Reading a Mixed Strand-and-Loop Surface: Substitutions in a Minibinder

The target is 6-carboxy-5,6,7,8-tetrahydropterin synthase from Novosphingobium, and the site on it poses a mixed chemical problem. Leu23, Val14, Ala15 and Leu88 offer greasy surface, while Gln13, His24, His26, Thr27 and Ser58 lie among them with polar groups that need partners. Glu89 and Arg90 put opposite charges side by side, and the loop from Asp55 to Ser58 exposes backbone as well as side chains. A binder must bury the first kind of surface without stranding the second.

The target sequence is: MTKALTGASAILQVAHTGPDGRLHGHTYEVTGWWEGEPCAVEMQARLQSWLEKFDHQSLPPRMSRAEDIGRQCMMALGCTAVDVNRPLERLYARIEP

The starting minibinder, the first template, is: GLRERLERSGASSRRVELPDGVYEVVANEWPLRNLPKLAVAEIFIERISGDDDEVTAANLVLPASQPFSASDLTADQVRRILRNAARYQ

Co-folded model of the target and the binder:
Amino acid sequence: MTKALTGASAILQVAHTGPDGRLHGHTYEVTGWWEGEPCAVEMQARLQSWLEKFDHQSLPPRMSRAEDIGRQCMMALGCTAVDVNRPLERLYARIEP
Amino acid sequence: GLRERLERSGASSRRVELPDGVYEVVANEWPLRNLPKLAVAEIFIERISGDDDEVTAANLVLPASQPFSASDLTADQVRRILRNAARYQ
Repeated sequence: MTKALTGASAILQVAHTGPDGRLHGHTYEVTGWWEGEPCAVEMQARLQSWLEKFDHQSLPPRMSRAEDIGRQCMMALGCTAVDVNRPLERLYARIEP
Repeated sequence: GLRERLERSGASSRRVELPDGVYEVVANEWPLRNLPKLAVAEIFIERISGDDDEVTAANLVLPASQPFSASDLTADQVRRILRNAARYQ
């Protein structure tokens, strides 16, 4: 019996203050992965709705890193894994339990 | 992919001809809801007159009242961004 993961992605545009004190903006492609073969379109809508809480904002230190965003997403949406990527820059973060 | 999604969400683009080639400049700007006097702009620059797949990224912080697009960047500013990125590699 094979395992299947259902994936859904959405865009997040945020800023954070870096260690140099400067505000930096990033566009992330956030992908959630779920076991149990849920409906992908429904998972995408849930992901989009959760991301809207943070979109177009300067994020606090606890959410400033891609890995932090991924951990929060996993906790909020029950993902088995989360990718938080900047694909144009070829920078990738993956969160797994 | 991501570039197309950025354009659908309001990103702007233009081509800039420099002595060493033709570049595509993509600029995306968004206001900050919790810092309402500020916006950030992401700038991505890629050489399209060759087989280069590297993208140079830069950030600007702008007053939220000031519209910004890729057409607001001069060739000199694009050259400066590219030069600064090369110096840190």

Every structure and every outcome described here is computed; no binding measurement stands behind any of them.

The first variant carries W30T and E42K. Trp30, on a binder strand, packs on the target's Gln13, Val14, Gly25, His26 and His56. Glu42, on the neighboring strand 3, packs on Gly25, His26 and Thr27 and hydrogen-bonds to both the side chain and the backbone of Thr27, though it sits near the like charge of Glu89. The pair is predicted to be strongly deleterious, so the template stays as it was. Neither new residue can be placed reliably against the target, so the contacts cannot explain the loss. One inference is that threonine is too small to replace the broad tryptophan surface.

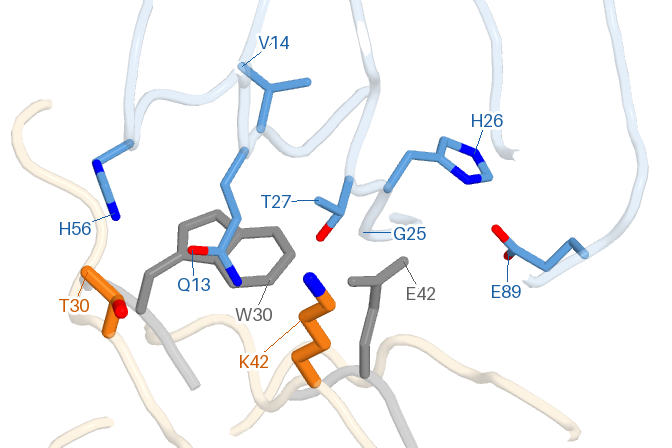
W30T and E42K, with the old side chains in gray, the new ones in orange, and target residues Gln13, Val14, Gly25, His26, Thr27, His56 and Glu89 in blue. Only one of the repeated predictions is pictured each time, with dashes for its possible hydrogen bonds; a bond that most other predictions lack is treated as absent in the text.

The next variant combines P31F with F44L. Pro31 only grazes His56 of the target, while Phe44 packs on Leu88 and Glu89. Predicted affinity decreases sharply, and the template is unchanged. Phe31 still only grazes His56, and Leu44 keeps both of its neighbors, but Leu2 loses Pro87 and Glu42 loses Gly25. Leucine offers less surface than phenylalanine, which may weaken the packing, though the two substitutions are not separated.

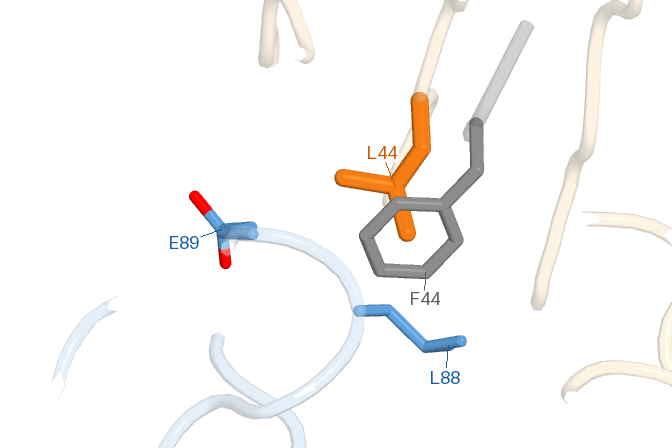
F44L beside target residues Leu88 and Glu89.

A variant with E7D and V40I follows. Glu7 has no steady contact with the target, and Val40, on strand 3, packs on Gly25. This variant outperforms the template in silico and replaces it, so Asp7 and Ile40 are carried forward. Ile40 now reaches Ala15 and Leu23 as well as Gly25, and Arg8 gains Ile11. Against that, Arg5 gives up a salt bridge with the target's Glu29. The larger aliphatic side chain plausibly suits this greasy patch, although E7D came with it.

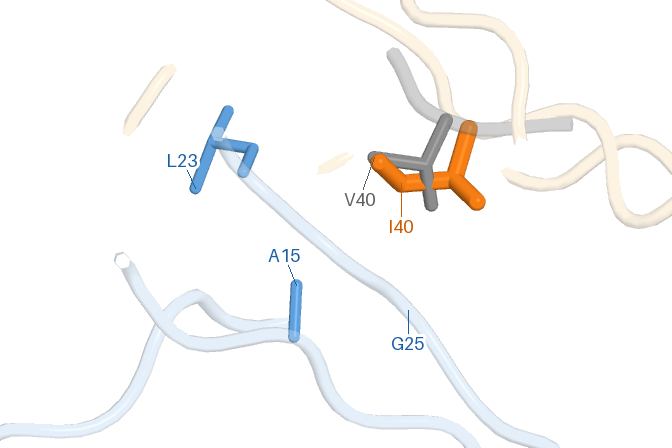
V40I beside target residues Ala15, Leu23 and Gly25.

Three substitutions come next: N28D, E29Q and K37G. Asn28 hydrogen-bonds to Thr27 of the target; the binder's Glu29 and Lys37 make no steady contact. The combination is predicted to be beneficial, and all three join the template. Asp28 hydrogen-bonds to Gln13 instead of Thr27, and Leu35 gains packing on Ser58, while Arg8 loses Ile11. One polar contact replaces another, so the contacts do not clearly account for the gain, nor show which substitution supplies it.

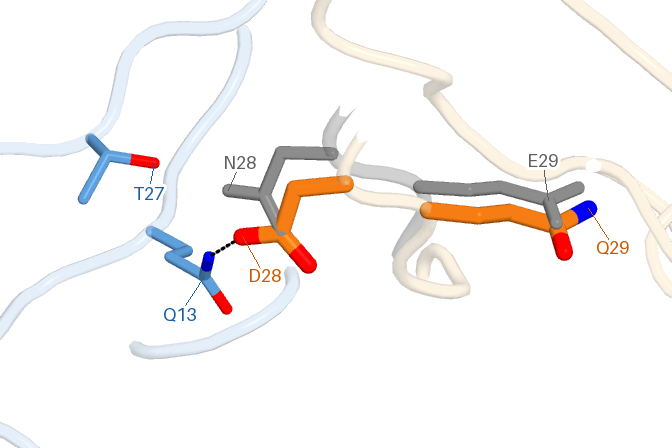
N28D and E29Q beside target residues Gln13 and Thr27.

In the variant E42L, D53G, Y88W, Glu42 starts with its packing on His26 and Thr27 and its hydrogen bonds to Thr27. Asp53 holds a salt bridge with Arg90 of the target, and Tyr88 touches nothing steadily. A large loss is predicted, and the template stands. The binder shifts on the target; Leu42 just brushes Gln13 and Thr27, and Gly53 has no steady contact. Leucine cannot hydrogen-bond through its side chain and glycine has no charge, so both polar links disappear together.

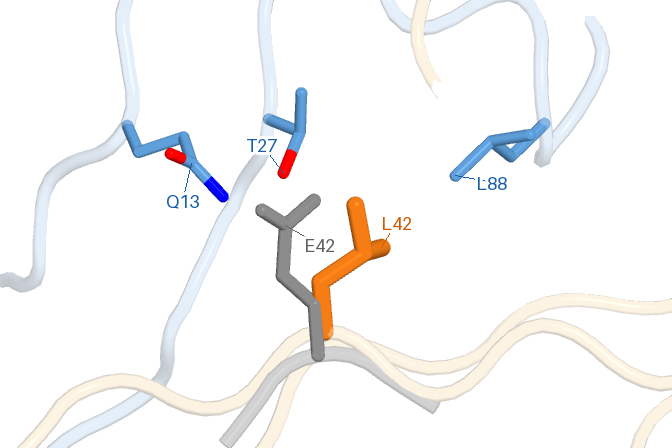
E42L beside target residues Gln13, Thr27 and Leu88, with the old binder laid onto the new pose.

Next, L6F is made with A41V and L62R. Leu6, in a loop, packs on the target's Leu88, whereas Ala41 and Leu62 have no steady contact. The variant is expected to enhance affinity, and Phe6, Val41 and Arg62 enter the template. Phe6 packs on Thr27 as well as Leu88, Arg8 now packs on Ile11 and Gln13, and Ile40 regains Gly25. The larger aromatic ring may simply cover more of the surface, but its share of the gain is not isolated.

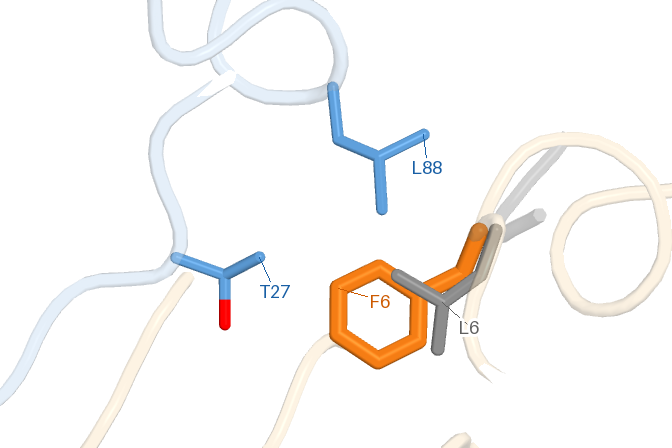
L6F beside target residues Thr27 and Leu88.

The variant R5E, R33K, E42D changes three charged residues. Arg5 lightly touches Leu88. Arg33 packs on His56 and Gln57, its side chain hydrogen-bonds to the backbone of Glu52 and Asp55, and its own backbone pairs with that of His56. Glu42 makes its usual contacts with Gly25, His26 and Thr27. The variant underperforms the template by a wide margin in silico and is set aside. Lys33 retains all of arginine's listed contacts, but the binder shifts, Phe6 loses Thr27 and Leu88, and Asp42 turns to Gln13 and His56. Aspartate's shorter side chain may not reach Thr27.

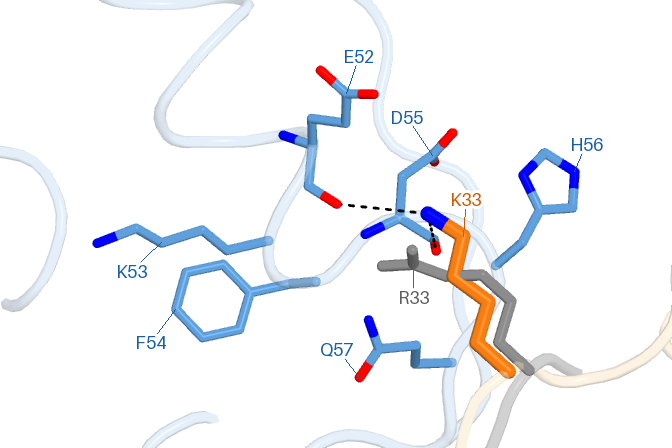
R33K beside target residues Glu52, Lys53, Phe54, Asp55, His56 and Gln57.

With P31M and E42I, the residues replaced are Pro31, which grazes His56, and Glu42, with its packing and its hydrogen bonds to Thr27. Predicted affinity falls steeply, leaving the template in place. Met31 makes the same slight contact as proline. Ile42 still packs on Gly25 and His26 but loses Thr27, as expected of a side chain with no polar group.

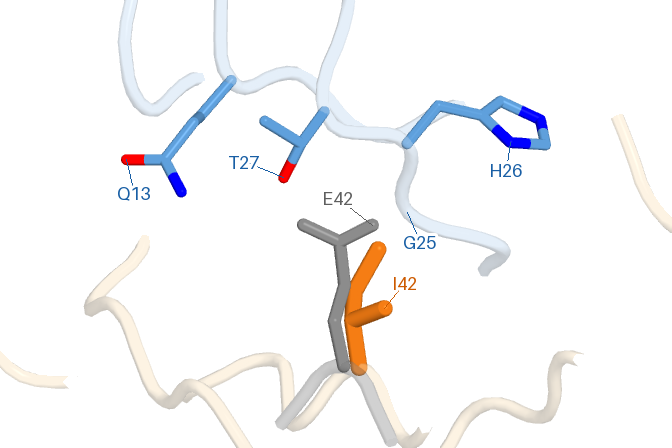
E42I beside target residues Gln13, Gly25, His26 and Thr27.

E42D is then paired with V55Y. Glu42 has the same Thr27 hydrogen bonds as before, and Val55 packs on Leu88. The pair is predicted to be strongly deleterious, and the template is retained. Tyr55 still packs on Leu88, but the binder shifts and Phe6 loses both of its partners. Asp42 packs on Gln13 and His56 and hydrogen-bonds to His56, with Thr27 left behind. The shorter acid again fits this change, though tyrosine's bulk could contribute.

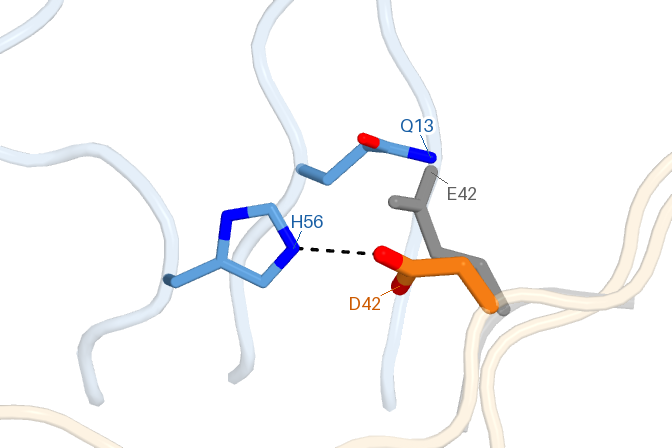
E42D beside target residues Gln13 and His56, with the old binder laid onto the new pose.

The variant L2V, N34S, F44M trims three contact residues. Leu2 packs on Leu88; Asn34 packs on Gln57 and hydrogen-bonds to the backbone of Ser58; Phe44 packs on Leu88 and Glu89. A large drop in affinity is predicted, and the template does not change. Val2 scarcely meets Leu88, Ser34 keeps its hydrogen bond but not Gln57, and Met44 keeps both neighbors. Smaller side chains at 2 and 34 plausibly cover less, but no single substitution can be blamed.

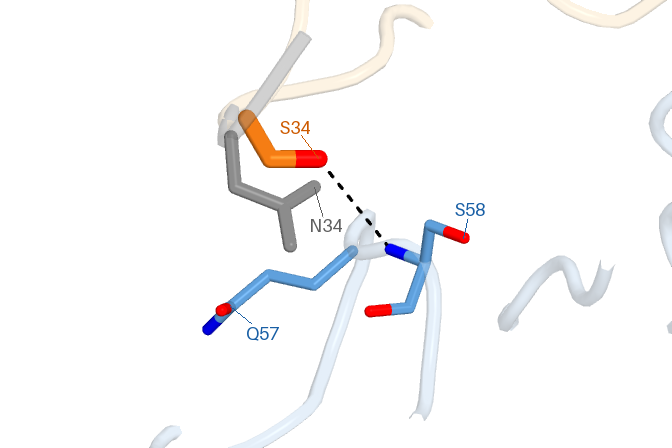
N34S beside target residues Gln57 and Ser58.

For L2Y, D53N and N59L, the old contacts are Leu2 on Leu88, the Asp53 salt bridge with Arg90, and Asn59 packing on His24 and Gly25 with a hydrogen bond to the Gly25 backbone. The outcome is a large predicted loss, so none of the three is kept. Tyr2 still packs on Leu88, but Asn53 hardly meets Arg90, and Leu59 keeps its packing without the hydrogen bond. Removing the charge at 53 and the polar group at 59 would explain those two lost links.

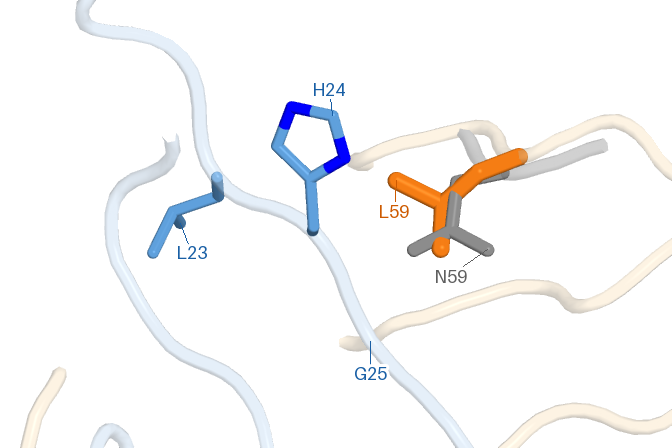
N59L beside target residues Leu23, His24 and Gly25.

W30N and R33Q alter two neighbors of His56. Trp30 packs on Gln13, Val14, Gly25 and His56, and Arg33 grips the Glu52 and Asp55 backbone while packing on His56 and Gln57. This variant is expected to reduce affinity greatly, and the template remains. Asn30 keeps only His56; Gln33 keeps its backbone pairing with His56 and its packing on Gln57. The binder also shifts. Both replacements are smaller, which fits the lost reach.

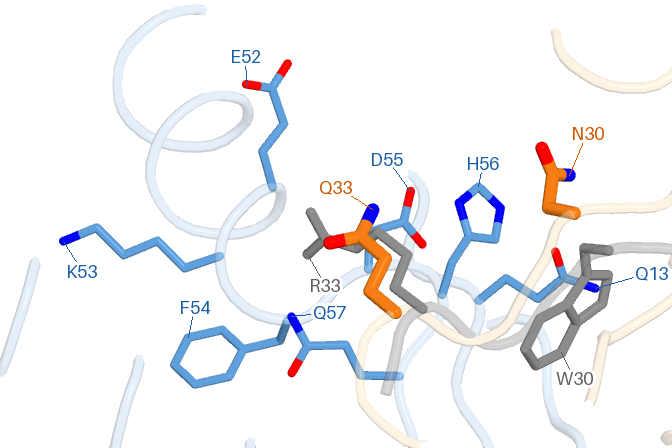
W30N and R33Q beside target residues Gln13, Glu52, Lys53, Phe54, Asp55, His56 and Gln57.

F6L reverses an earlier substitution and is joined by L35R. Phe6 packs on Thr27 and Leu88, while Leu35 packs on Leu23 and Ser58. Predicted affinity decreases, and the template keeps Phe6 and Leu35. Leu6 has no steady contact, and Arg8 loses Ile11, yet Arg35 still packs on both of its partners. A charge set against Leu23 may be costly, but so may the smaller residue at 6.

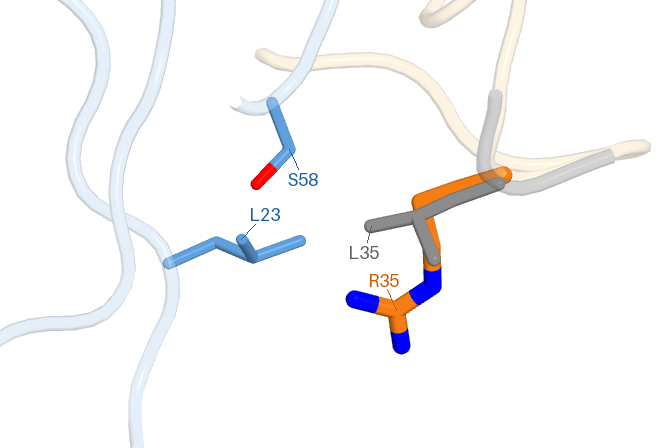
L35R beside target residues Leu23 and Ser58.

The variant N34D, L35E, N59A begins from Asn34 at Gln57 and Ser58, Leu35 at Leu23 and Ser58, and Asn59 at His24 and Gly25. It is predicted to be deleterious, and the template is kept. Asp34 actually adds contacts with Ser58, but Glu35 has no steady contact and Ala59 only skims Gly25. An acid is poorly suited to packing on leucine, and alanine cannot replace asparagine's side-chain hydrogen bond.

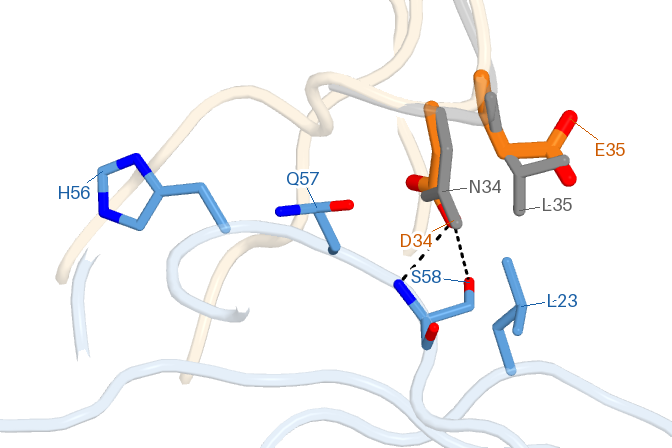
N34D and L35E beside target residues Leu23, His56, Gln57 and Ser58.

L2A, F6L and Q77E are made together. Leu2 packs on Leu88, Phe6 on Thr27 and Leu88, and Gln77 on nothing steady. The result is a predicted loss, and the template is unaltered. Ala2 packs on Pro87 and Leu88, whereas Leu6 retains Leu88 but not Thr27. The smaller side chain at 6 is a plausible contributor.

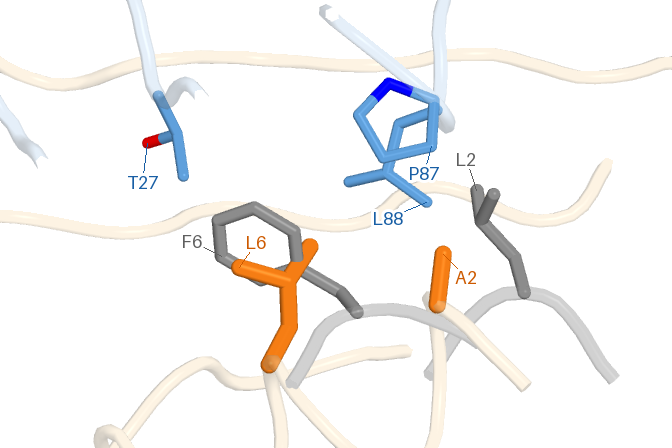
L2A and F6L beside target residues Thr27, Pro87 and Leu88.

In R8M, E42D, V55P, Arg8 initially packs on Ile11 and Gln13, Glu42 on Gly25, His26 and Thr27 with its paired hydrogen bonds, and Val55 on Leu88. The variant falls far below the template in silico and is not adopted. Met8 has no steady contact, Asp42 keeps only a hydrogen bond to the Thr27 side chain, and Pro55 packs on Arg90 instead of Leu88. Aspartate's shorter reach fits its reduced contacts, but the other two changes also remove packing.

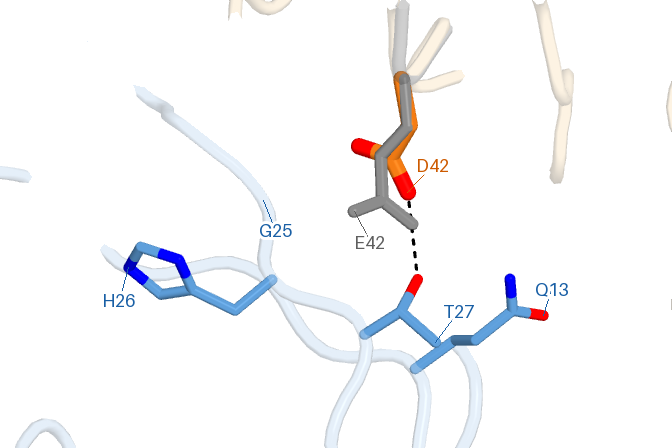
E42D beside target residues Gln13, Gly25, His26 and Thr27.

R5V accompanies I40H. Arg5 lightly touches Leu88, and Ile40 packs on Ala15 and Gly25. Affinity is predicted to drop substantially, so isoleucine stays in the template. Val5 has no steady contact. His40 packs on Gly25 and hydrogen-bonds to its backbone but loses Ala15, and Leu35 loses Leu23. A polar ring is likely a poorer match than isoleucine for this greasy patch.

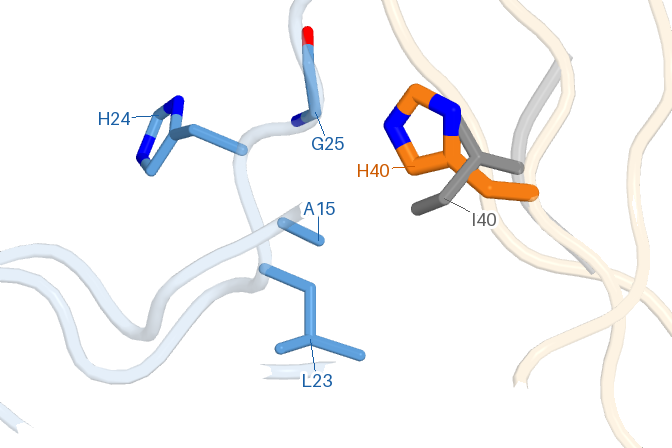
I40H beside target residues Ala15, Leu23, His24 and Gly25.

W30Y, L35D and P67S are tested as a set. Trp30 packs on Gln13, Val14, Gly25 and His56, Leu35 packs on Leu23 and Ser58, and Pro67 has no steady contact. A strongly deleterious effect is predicted, and the template is unchanged. Tyr30 keeps Gln13 and His56 but loses Val14 and Gly25; Asp35 has no steady contact, and the binder shifts, costing Phe6 its partners. Tyrosine is aromatic but smaller than tryptophan, and an acid suits Leu23 badly; either could contribute.

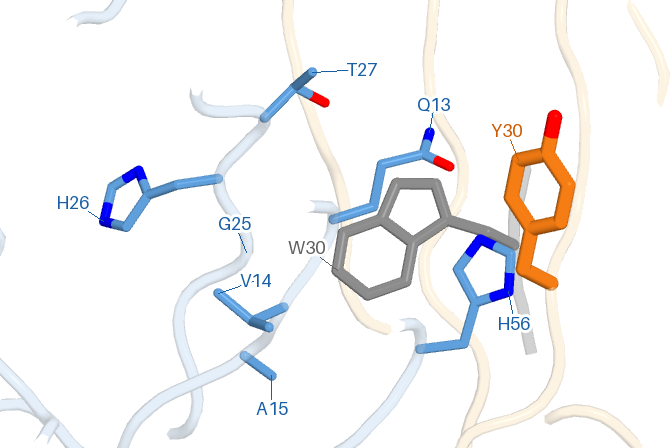
W30Y beside target residues Gln13, Val14, Ala15, Gly25, His26, Thr27 and His56.

The best design overall is therefore the template set by L6F, A41V and L62R, which also carries E7D, V40I, N28D, E29Q and K37G. It is predicted to be far better than the starting minibinder.

Its sequence is: GLRERFDRSGASSRRVELPDGVYEVVADQWPLRNLPGLAIVEIFIERISGDDDEVTAANLVRPASQPFSASDLTADQVRRILRNAARYQ

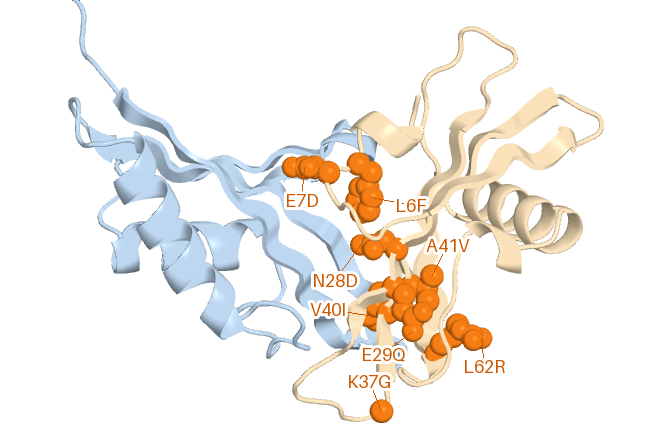
The whole final complex, with the target in pale blue, the binder in pale orange, and the side chains that differ from the start as orange spheres.

Taken together, the predictions favor a binder that matches each part of this site in kind. At position 42 they favor glutamate, which packs beside Gly25 and His26 and hydrogen-bonds to Thr27; lysine, leucine, isoleucine and aspartate all appear in strongly weakened variants, though always with other substitutions. At position 30 they favor tryptophan across Gln13, Val14, Gly25 and His56, since threonine, asparagine and tyrosine all accompany large losses.

The greasy surface calls for fitted hydrophobic side chains: isoleucine at 40 for Ala15 and Gly25, leucine at 35 for Leu23, and phenylalanine at 6 for Thr27 and Leu88. Charged residues at 35 and histidine at 40 are best avoided. Phenylalanine at 44, leucine at 2 and valine at 55 also line the Leu88 side, but retained packing there did not prevent predicted losses, so the evidence on their replacements is less clear.

Polar positions deserve equal care. The predictions favor arginine at 33 for the Glu52 and Asp55 backbone, asparagine at 34 and 59 for the backbone of Ser58 and Gly25, and aspartate at 53 for Arg90. Because substitutions were grouped, these are preferences rather than isolated effects. The safest course is to preserve this framework, avoid trading its hydrogen bonds for grease or its greasy contacts for charge, and test single substitutions where the cause remains open.